The target is a type II toxin-antitoxin system HicB family antitoxin from Enterobacterales, or possibly one domain of it.

Target sequence: MRIKMKVQNIMVVAGLPAVISYEPEIGMFRGKFLGLSGYCDFISDSIQGLQDEGEISLHEYLEDCSASGIEPYAGQEKLLQIT

Starting nanobody, numbered sequentially along the chain: QVQLVESGGGLVQAGGSLRLSCAASGNIFNIRIMGWYRQTPGSQRELVATIRYRDGTFAGNTNYVDSVKGRFTISGDNAKNTVYLQMSSLKPEDTAVYYCNLLQRSEGNHETEVYWGQGTQVTVSS

Structure prediction before any mutation:
Amino acid sequence: MRIKMKVQNIMVVAGLPAVISYEPEIGMFRGKFLGLSGYCDFISDSIQGLQDEGEISLHEYLEDCSASGIEPYAGQEKLLQIT
Amino acid sequence: QVQLVESGGGLVQAGGSLRLSCAASGNIFNIRIMGWYRQTPGSQRELVATIRYRDGTFAGNTNYVDSVKGRFTISGDNAKNTVYLQMSSLKPEDTAVYYCNLLQRSEGNHETEVYWGQGTQVTVSS
Repeated sequence: MRIKMKVQNIMVVAGLPAVISYEPEIGMFRGKFLGLSGYCDFISDSIQGLQDEGEISLHEYLEDCSASGIEPYAGQEKLLQIT
Repeated sequence: QVQLVESGGGLVQAGGSLRLSCAASGNIFNIRIMGWYRQTPGSQRELVATIRYRDGTFAGNTNYVDSVKGRFTISGDNAKNTVYLQMSSLKPEDTAVYYCNLLQRSEGNHETEVYWGQGTQVTVSS
């Protein structure tokens, strides 16, 4: 019996890992950064375009965090509450 | 909210040319990519051509579906937030409703927003 594992497509964009998925309605690739305190995605019609778009999106995310006084990276994970 | 208005469709003989236009208006903040799609009845929309928006201009890469390479050219006018599809050497199989598409970065939450036009009919007779 084979164990079926879910494989995520991870790409390093601007020095950070991002999960890559296909968006069939628009026929394009979407990346979503991992390890951020908030949400940041990017979309392109090519893998090289994802590198470019991710760099732009991350830069804008970091600028917004700086302007708002928000820590941009995920900190220590919260402890699970067991009740 | 963004509105996309396509124009330039119509009836043309095989081997002819058409130029489609798509004008974007409304709450335009940060366009990332614009493109053209086409759809025949009973089929999913097919991506035809895209153009990337970089640093406030249509200076990014273009991409095309294989069936239109060398025949169709996408271009943009930054000042008018408008993209064009120049279609040449048209074939009956290019007959479809052509839709404009716009992807922009939302203000304030870093999500990608997706907008569609109403479509314009292109009919290529043999």

Every structure and outcome here comes from computational prediction rather than measurement.

Problem: Does G108->I in the binder's CDR3 bring about stronger binding than the starting design?

Solution: No, predicted binding weakens. Neither residue keeps a steady hold on the target, but nearby binder H110 loses its backbone hydrogen bond to target D41. Glycine can adopt backbone angles that isoleucine cannot, so the loop may need that freedom. The starting design remains the incumbent.

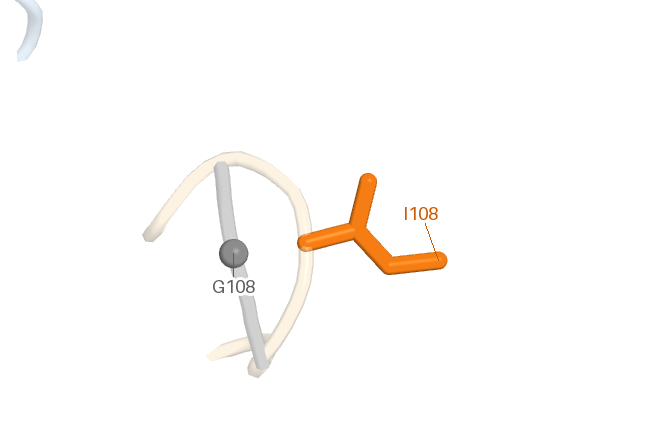
G108->I, with the old binder laid onto the new pose and no target residue near enough to draw; close-ups show old side chains gray, new ones orange and target residues blue. Throughout, dashed lines are the polar contacts of just the one model drawn; the text counts only contacts that most of the models share.

Problem: How is binding affected by E111->M in CDR3?

Solution: It isn't, really, in the prediction. Methionine rests against Y39, in a target loop, just as glutamate did. Binder R105 gains a salt bridge and a hydrogen bond with target D41, yet neither this nor shedding a negative charge is enough to replace the incumbent.

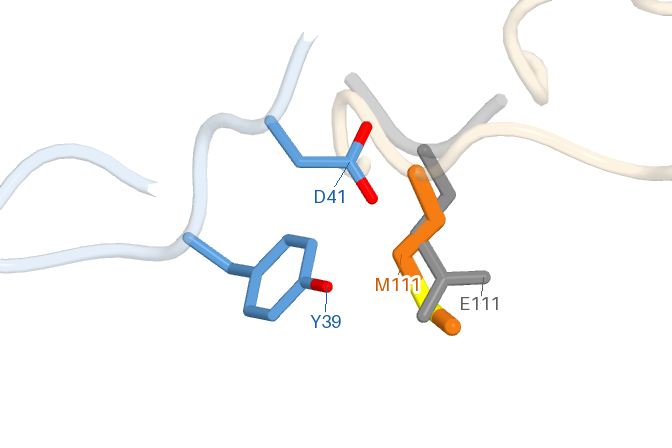
E111->M beside target Y39 and D41.

Problem: Is the CDR3 variant T112->Y worth pursuing for binding?

Solution: No, it is predicted to bind far worse. Threonine hydrogen-bonds to target D41 through its backbone and its hydroxyl, and sits against target I43. Tyrosine touches target R30, D41 and I43 but gives up those bonds. Binder H110 also loses its backbone bond to D41 and its packing against target Y61 and D64. Despite some new contacts elsewhere, the large ring seems to unseat the loop from the target's strand.

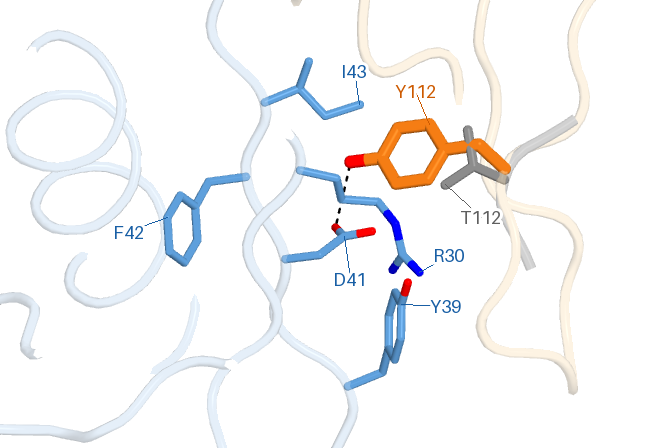
T112->Y with target R30, Y39, D41, F42 and I43, the old binder laid onto the new pose.

Problem: Is the N101->R variant, at the base of CDR3, worse at binding the target than the incumbent?

Solution: Yes, it is predicted to be far worse. Asparagine only grazes target I26, and with arginine the complex cannot be placed with confidence. A long, charged side chain may be hard to fit there, but without a trustworthy structure that is a guess.

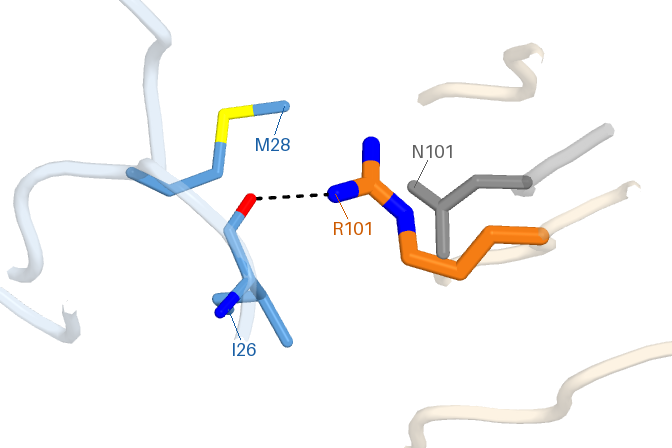
N101->R near target I26 and M28.

Problem: Is binding to the target preserved in the CDR2 variant R52->L?

Solution: Yes, predicted binding is essentially preserved. Arginine forms salt bridges with D52 and E53 on a target helix, whereas leucine merely brushes E53. The bridges appear dispensable, perhaps because exposed charges are nearly as well served by water. With nothing gained, the incumbent stays.

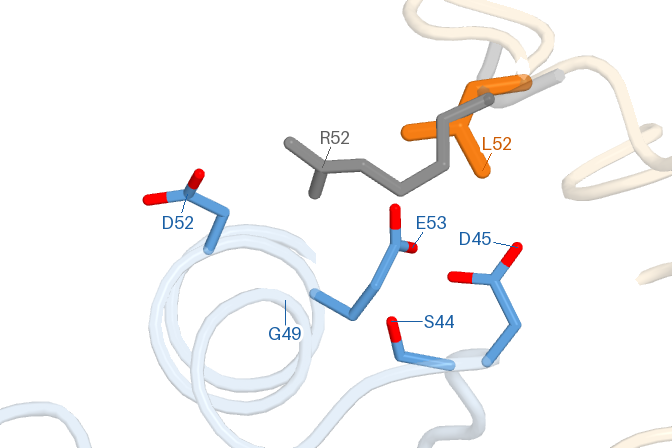
R52->L with target S44, D45, G49, D52 and E53.

Problem: What is the best estimate of whether E111->H in CDR3 strengthens, weakens or preserves binding?

Solution: It strengthens binding, by this estimate. Histidine keeps the contact with target Y39. Binder R105 gains a hydrogen bond to the backbone of target D41, while binder L47 leaves target M28. That bond also appeared with methionine, to no benefit, so the contacts don't fully explain the gain. Histidine may simply make a better neighbor for the tyrosine ring. This variant becomes the incumbent.

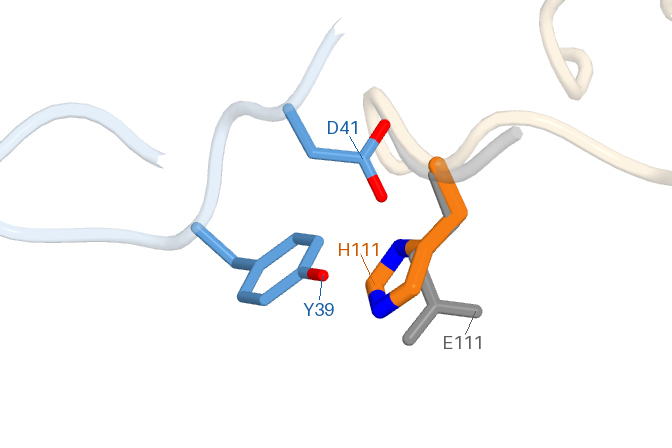
E111->H beside target Y39 and D41.

Problem: Does R105->Y in CDR3 bring about stronger binding than the incumbent?

Solution: No, predicted binding weakens sharply. Arginine hydrogen-bonds to the target's D41 backbone and S57, and forms a salt bridge with target E60. Tyrosine only skims target D41 and F42. Binder R32 also loses target I56, and binder T50 loses target D45. In this pose, the ring seems to offer little in return for the polar network it removes.

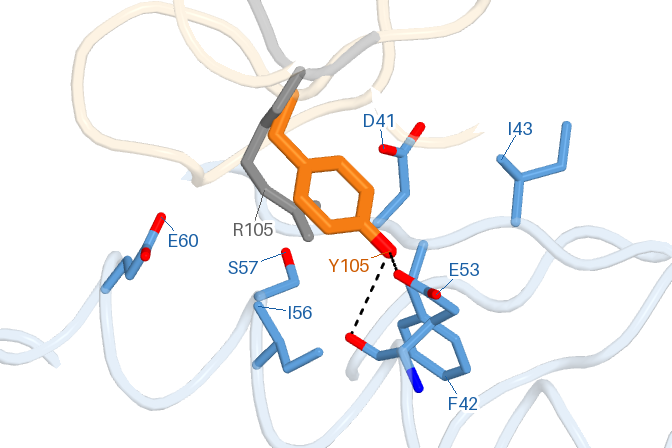
R105->Y with target D41, F42, I43, E53, I56, S57 and E60.

Problem: How is binding affected by R52->W in CDR2?

Solution: Negatively, and by a large predicted margin. Tryptophan trades the salt bridge to target D52 for contact with target S44, D45 and E53. Binder R54 loses its own bridge to D52, and binder T50 stops packing against D45. Since leucine was tolerated, the likelier problem is a bulky ring crowding a polar patch, rather than the missing charge.

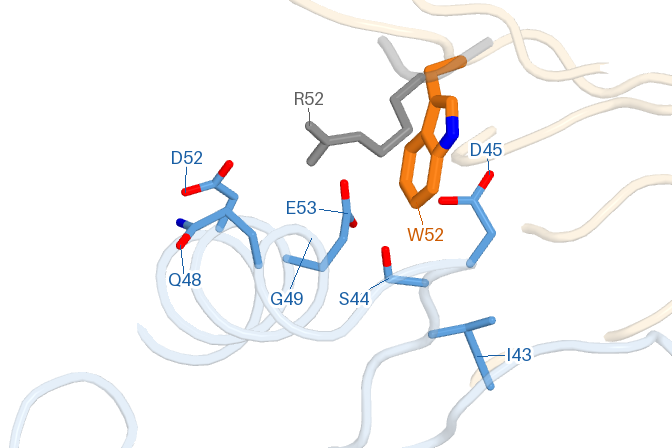
R52->W with target I43, S44, D45, Q48, G49, D52 and E53.

Problem: Is T112->Y worth pursuing for binding now that the binder carries H111?

Solution: No, it is predicted to bind worse. This time tyrosine keeps the backbone bond to target D41, lies along target D41, F42 and I43, and hydrogen-bonds to target E53. However, threonine's side-chain bond to D41 is gone, and binder H110 loses contact with target C40. Broader contact apparently cannot replace a well-placed hydroxyl.

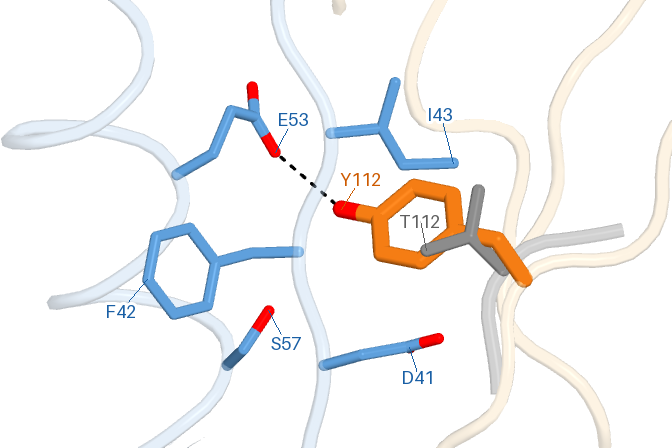
T112->Y with target D41, F42, I43, E53 and S57.

Problem: Is the T112->N variant worse at binding the target than the incumbent?

Solution: Yes, far worse in the prediction. Asparagine still bonds to target D41 through its side chain and touches target I43. But the backbone bonds from binder positions 110 and 112 to D41 disappear, as does H110's contact with target C40. Polarity alone seems insufficient, and the longer side chain may hold the backbones apart.

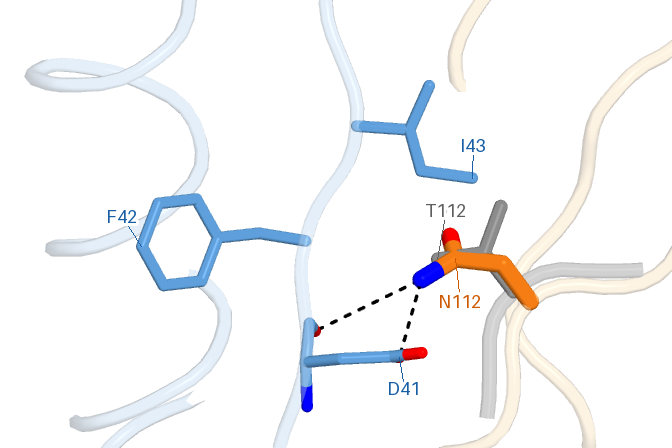
T112->N against target D41, F42 and I43.

Problem: Is binding to the target preserved in the T112->L variant?

Solution: No, predicted binding is greatly reduced. Leucine lies against target D41, F42 and I43, but threonine's hydrogen bonds vanish. Binder H110 again loses target C40 and its backbone bond to D41. Binder L47 regains target M28, which evidently does not compensate for a hydrophobic side chain taking the hydroxyl's place beside an aspartate.

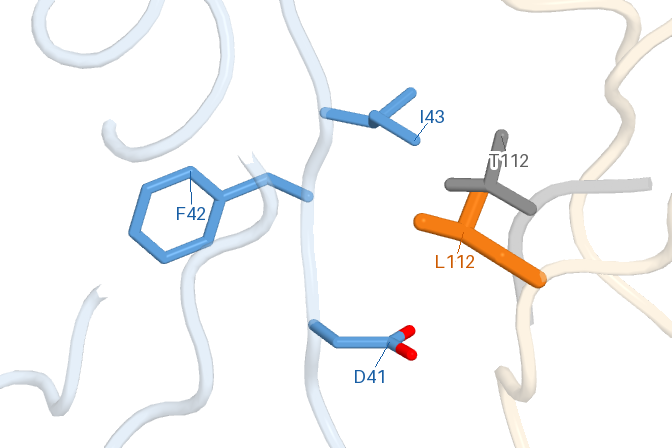
T112->L against target D41, F42 and I43.

Problem: By the best estimate, does H110->K in CDR3 strengthen, weaken or preserve binding?

Solution: It weakens binding, by this estimate. Histidine nestles among target C40, E60, Y61 and D64, hydrogen-bonding to D64 and to the D41 backbone. Lysine keeps most of this, forms a salt bridge with D64 and adds a backbone bond to target Y39. Those contacts don't explain the decline, though a compact ring may fill the site better than a flexible chain.

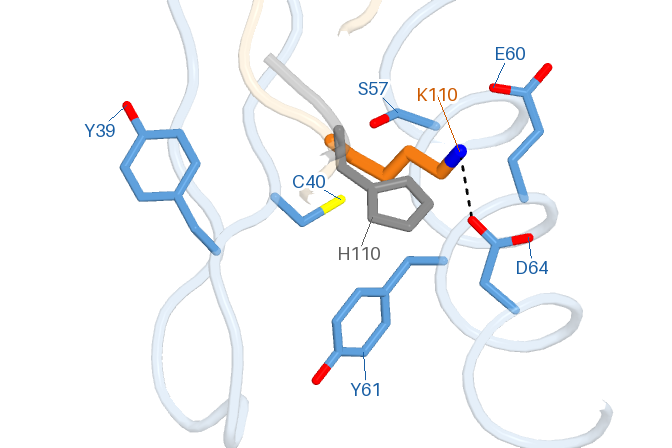
H110->K with target Y39, C40, S57, E60, Y61 and D64.

Problem: Does T112->S bring about stronger binding than the incumbent?

Solution: No, predicted binding about matches the incumbent, which stays. Serine reproduces threonine's backbone and side-chain bonds to target D41 and its contact with target I43. Set beside tyrosine, asparagine and leucine, this suggests that the position needs a small side chain with a hydroxyl, and that threonine's methyl group matters little.

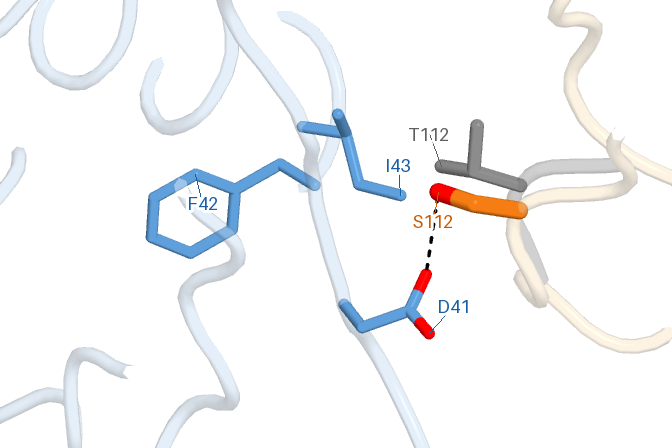
T112->S against target D41, F42 and I43.

Problem: How is binding affected by E107->P in CDR3?

Solution: Positively, according to the prediction. Neither residue makes lasting contact with the target, and binder H110 even loses its packing against target E60, so the contacts don't account for the gain. Proline may stiffen the loop in a useful shape, and dropping a negative charge may help near this acidic surface. The variant, carrying P107 and H111, becomes the incumbent.

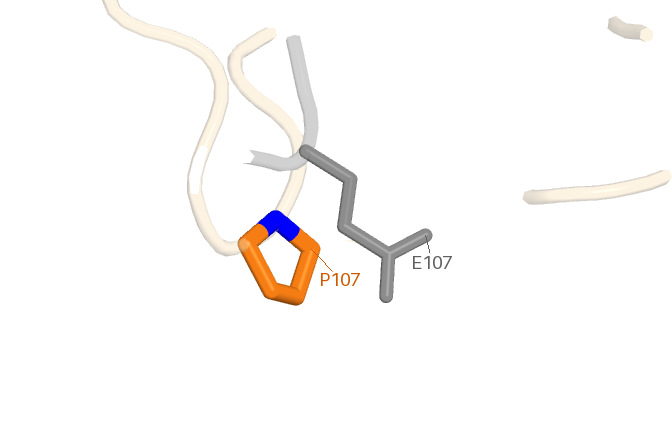
E107->P, with no target residue near enough to draw.

Problem: Is the CDR1 variant R32->N worth pursuing for binding?

Solution: Not for predicted binding, which is about unchanged. Asparagine gives up the salt bridge with target E53 but still touches that residue, and it hydrogen-bonds to the backbone of target I43. Binder H110 regains target E60. The exchange looks roughly even, and the incumbent keeps R32.

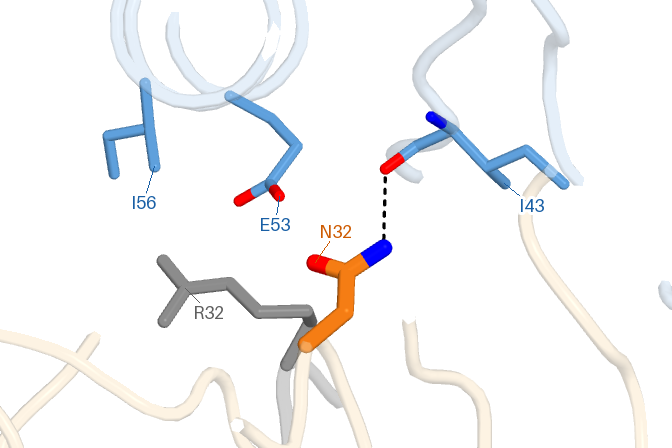
R32->N with target I43, E53 and I56.

Problem: With P107 in place, is the R105->Y variant worse at binding the target than the incumbent?

Solution: No, it is predicted to be better. Arginine here touches target S57 and forms a salt bridge with target E60. Tyrosine lies against these same helix residues and hydrogen-bonds to the S57 backbone. Binder R32 now bonds to S57 and bridges to E60, while binder T112 gains a backbone bond to target R30.

The earlier R105->Y variant differed only in lacking P107. The proline may therefore position the loop so that the ring can settle on the helix while R32 takes over the charge pairing. This variant becomes the incumbent.

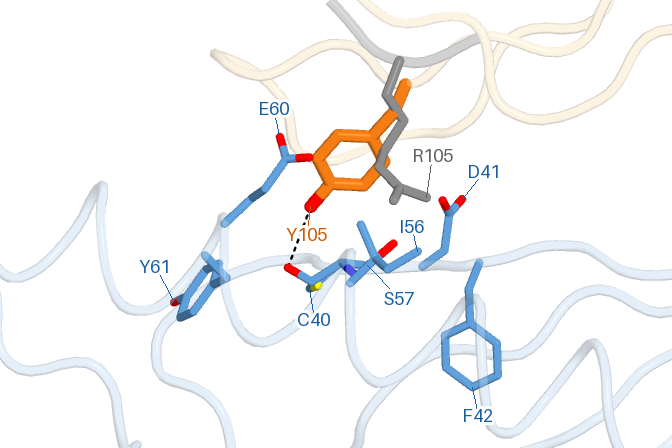
R105->Y with target C40, D41, F42, I56, S57, E60 and Y61.

Problem: Is binding to the target preserved in the CDR3 variant H111->R?

Solution: Yes, it is essentially preserved in the prediction. Arginine keeps the contact with target Y39 and adds a hydrogen bond to it, but also brings its positive charge close to target R30. Attraction and repulsion may cancel, and H111 stays.

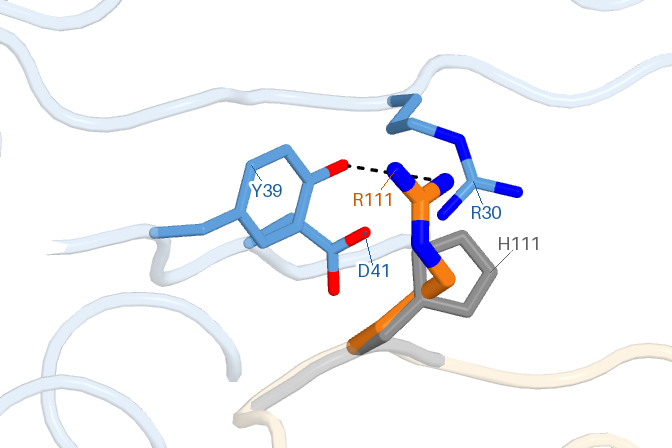
H111->R with target R30, Y39 and D41.

Problem: What is the best estimate of whether I33->G in CDR1 strengthens, weakens or preserves binding?

Solution: It preserves binding, by this estimate. Isoleucine leans on M28 in a target strand, a contact glycine cannot make. Binder T50 picks up M28 instead, which may cushion the loss, while binder R32 and R52 lose packing against target E53 and D52, respectively. The incumbent keeps I33.

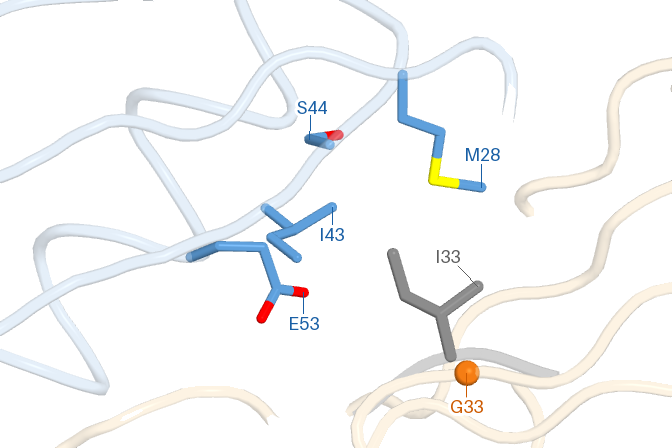
I33->G with target M28, I43, S44 and E53.

The best design overall carries R105->Y + E107->P + E111->H. It is predicted to bind far better than the starting design, with a confidently modelled interface.

Final sequence: QVQLVESGGGLVQAGGSLRLSCAASGNIFNIRIMGWYRQTPGSQRELVATIRYRDGTFAGNTNYVDSVKGRFTISGDNAKNTVYLQMSSLKPEDTAVYYCNLLQYSPGNHHTEVYWGQGTQVTVSS

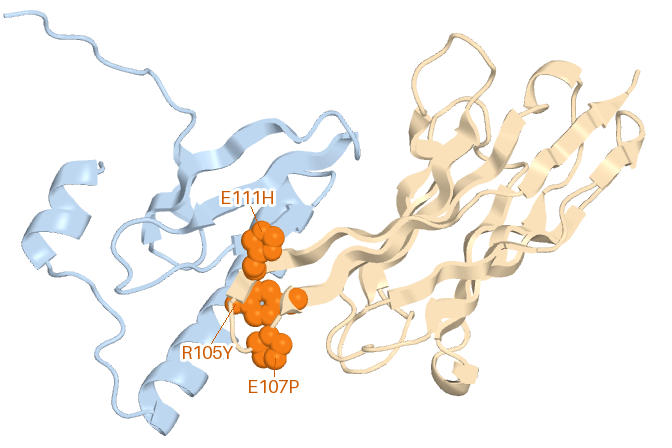
The final complex, with the target pale blue, the binder pale orange and side chains that differ from the start as orange spheres.

Against this target, the predictions favor a CDR3 that hydrogen-bonds backbone to backbone with target D41. Binder position 112 wants threonine or serine there, and position 110 prefers histidine to lysine among target C40, Y61 and D64. Histidine suits binder position 111 beside target Y39, with arginine about as good. Away from the target, the loop does better with proline at 107 and with glycine kept at 108. Tyrosine at binder position 105 is favored against target S57 and E60, but only in the design with P107.

Around that core, binder R32 and R52 meet the target's acidic helix, and binder I33 covers target M28, though each could be replaced at little predicted cost. Binder Y37, V114 and W116 surround target I26, and binder L103 touches target I43, but these contacts went untested. The predictions advise against side chains larger than threonine at binder position 112, tryptophan at 52 and, with less structural certainty, arginine at 101.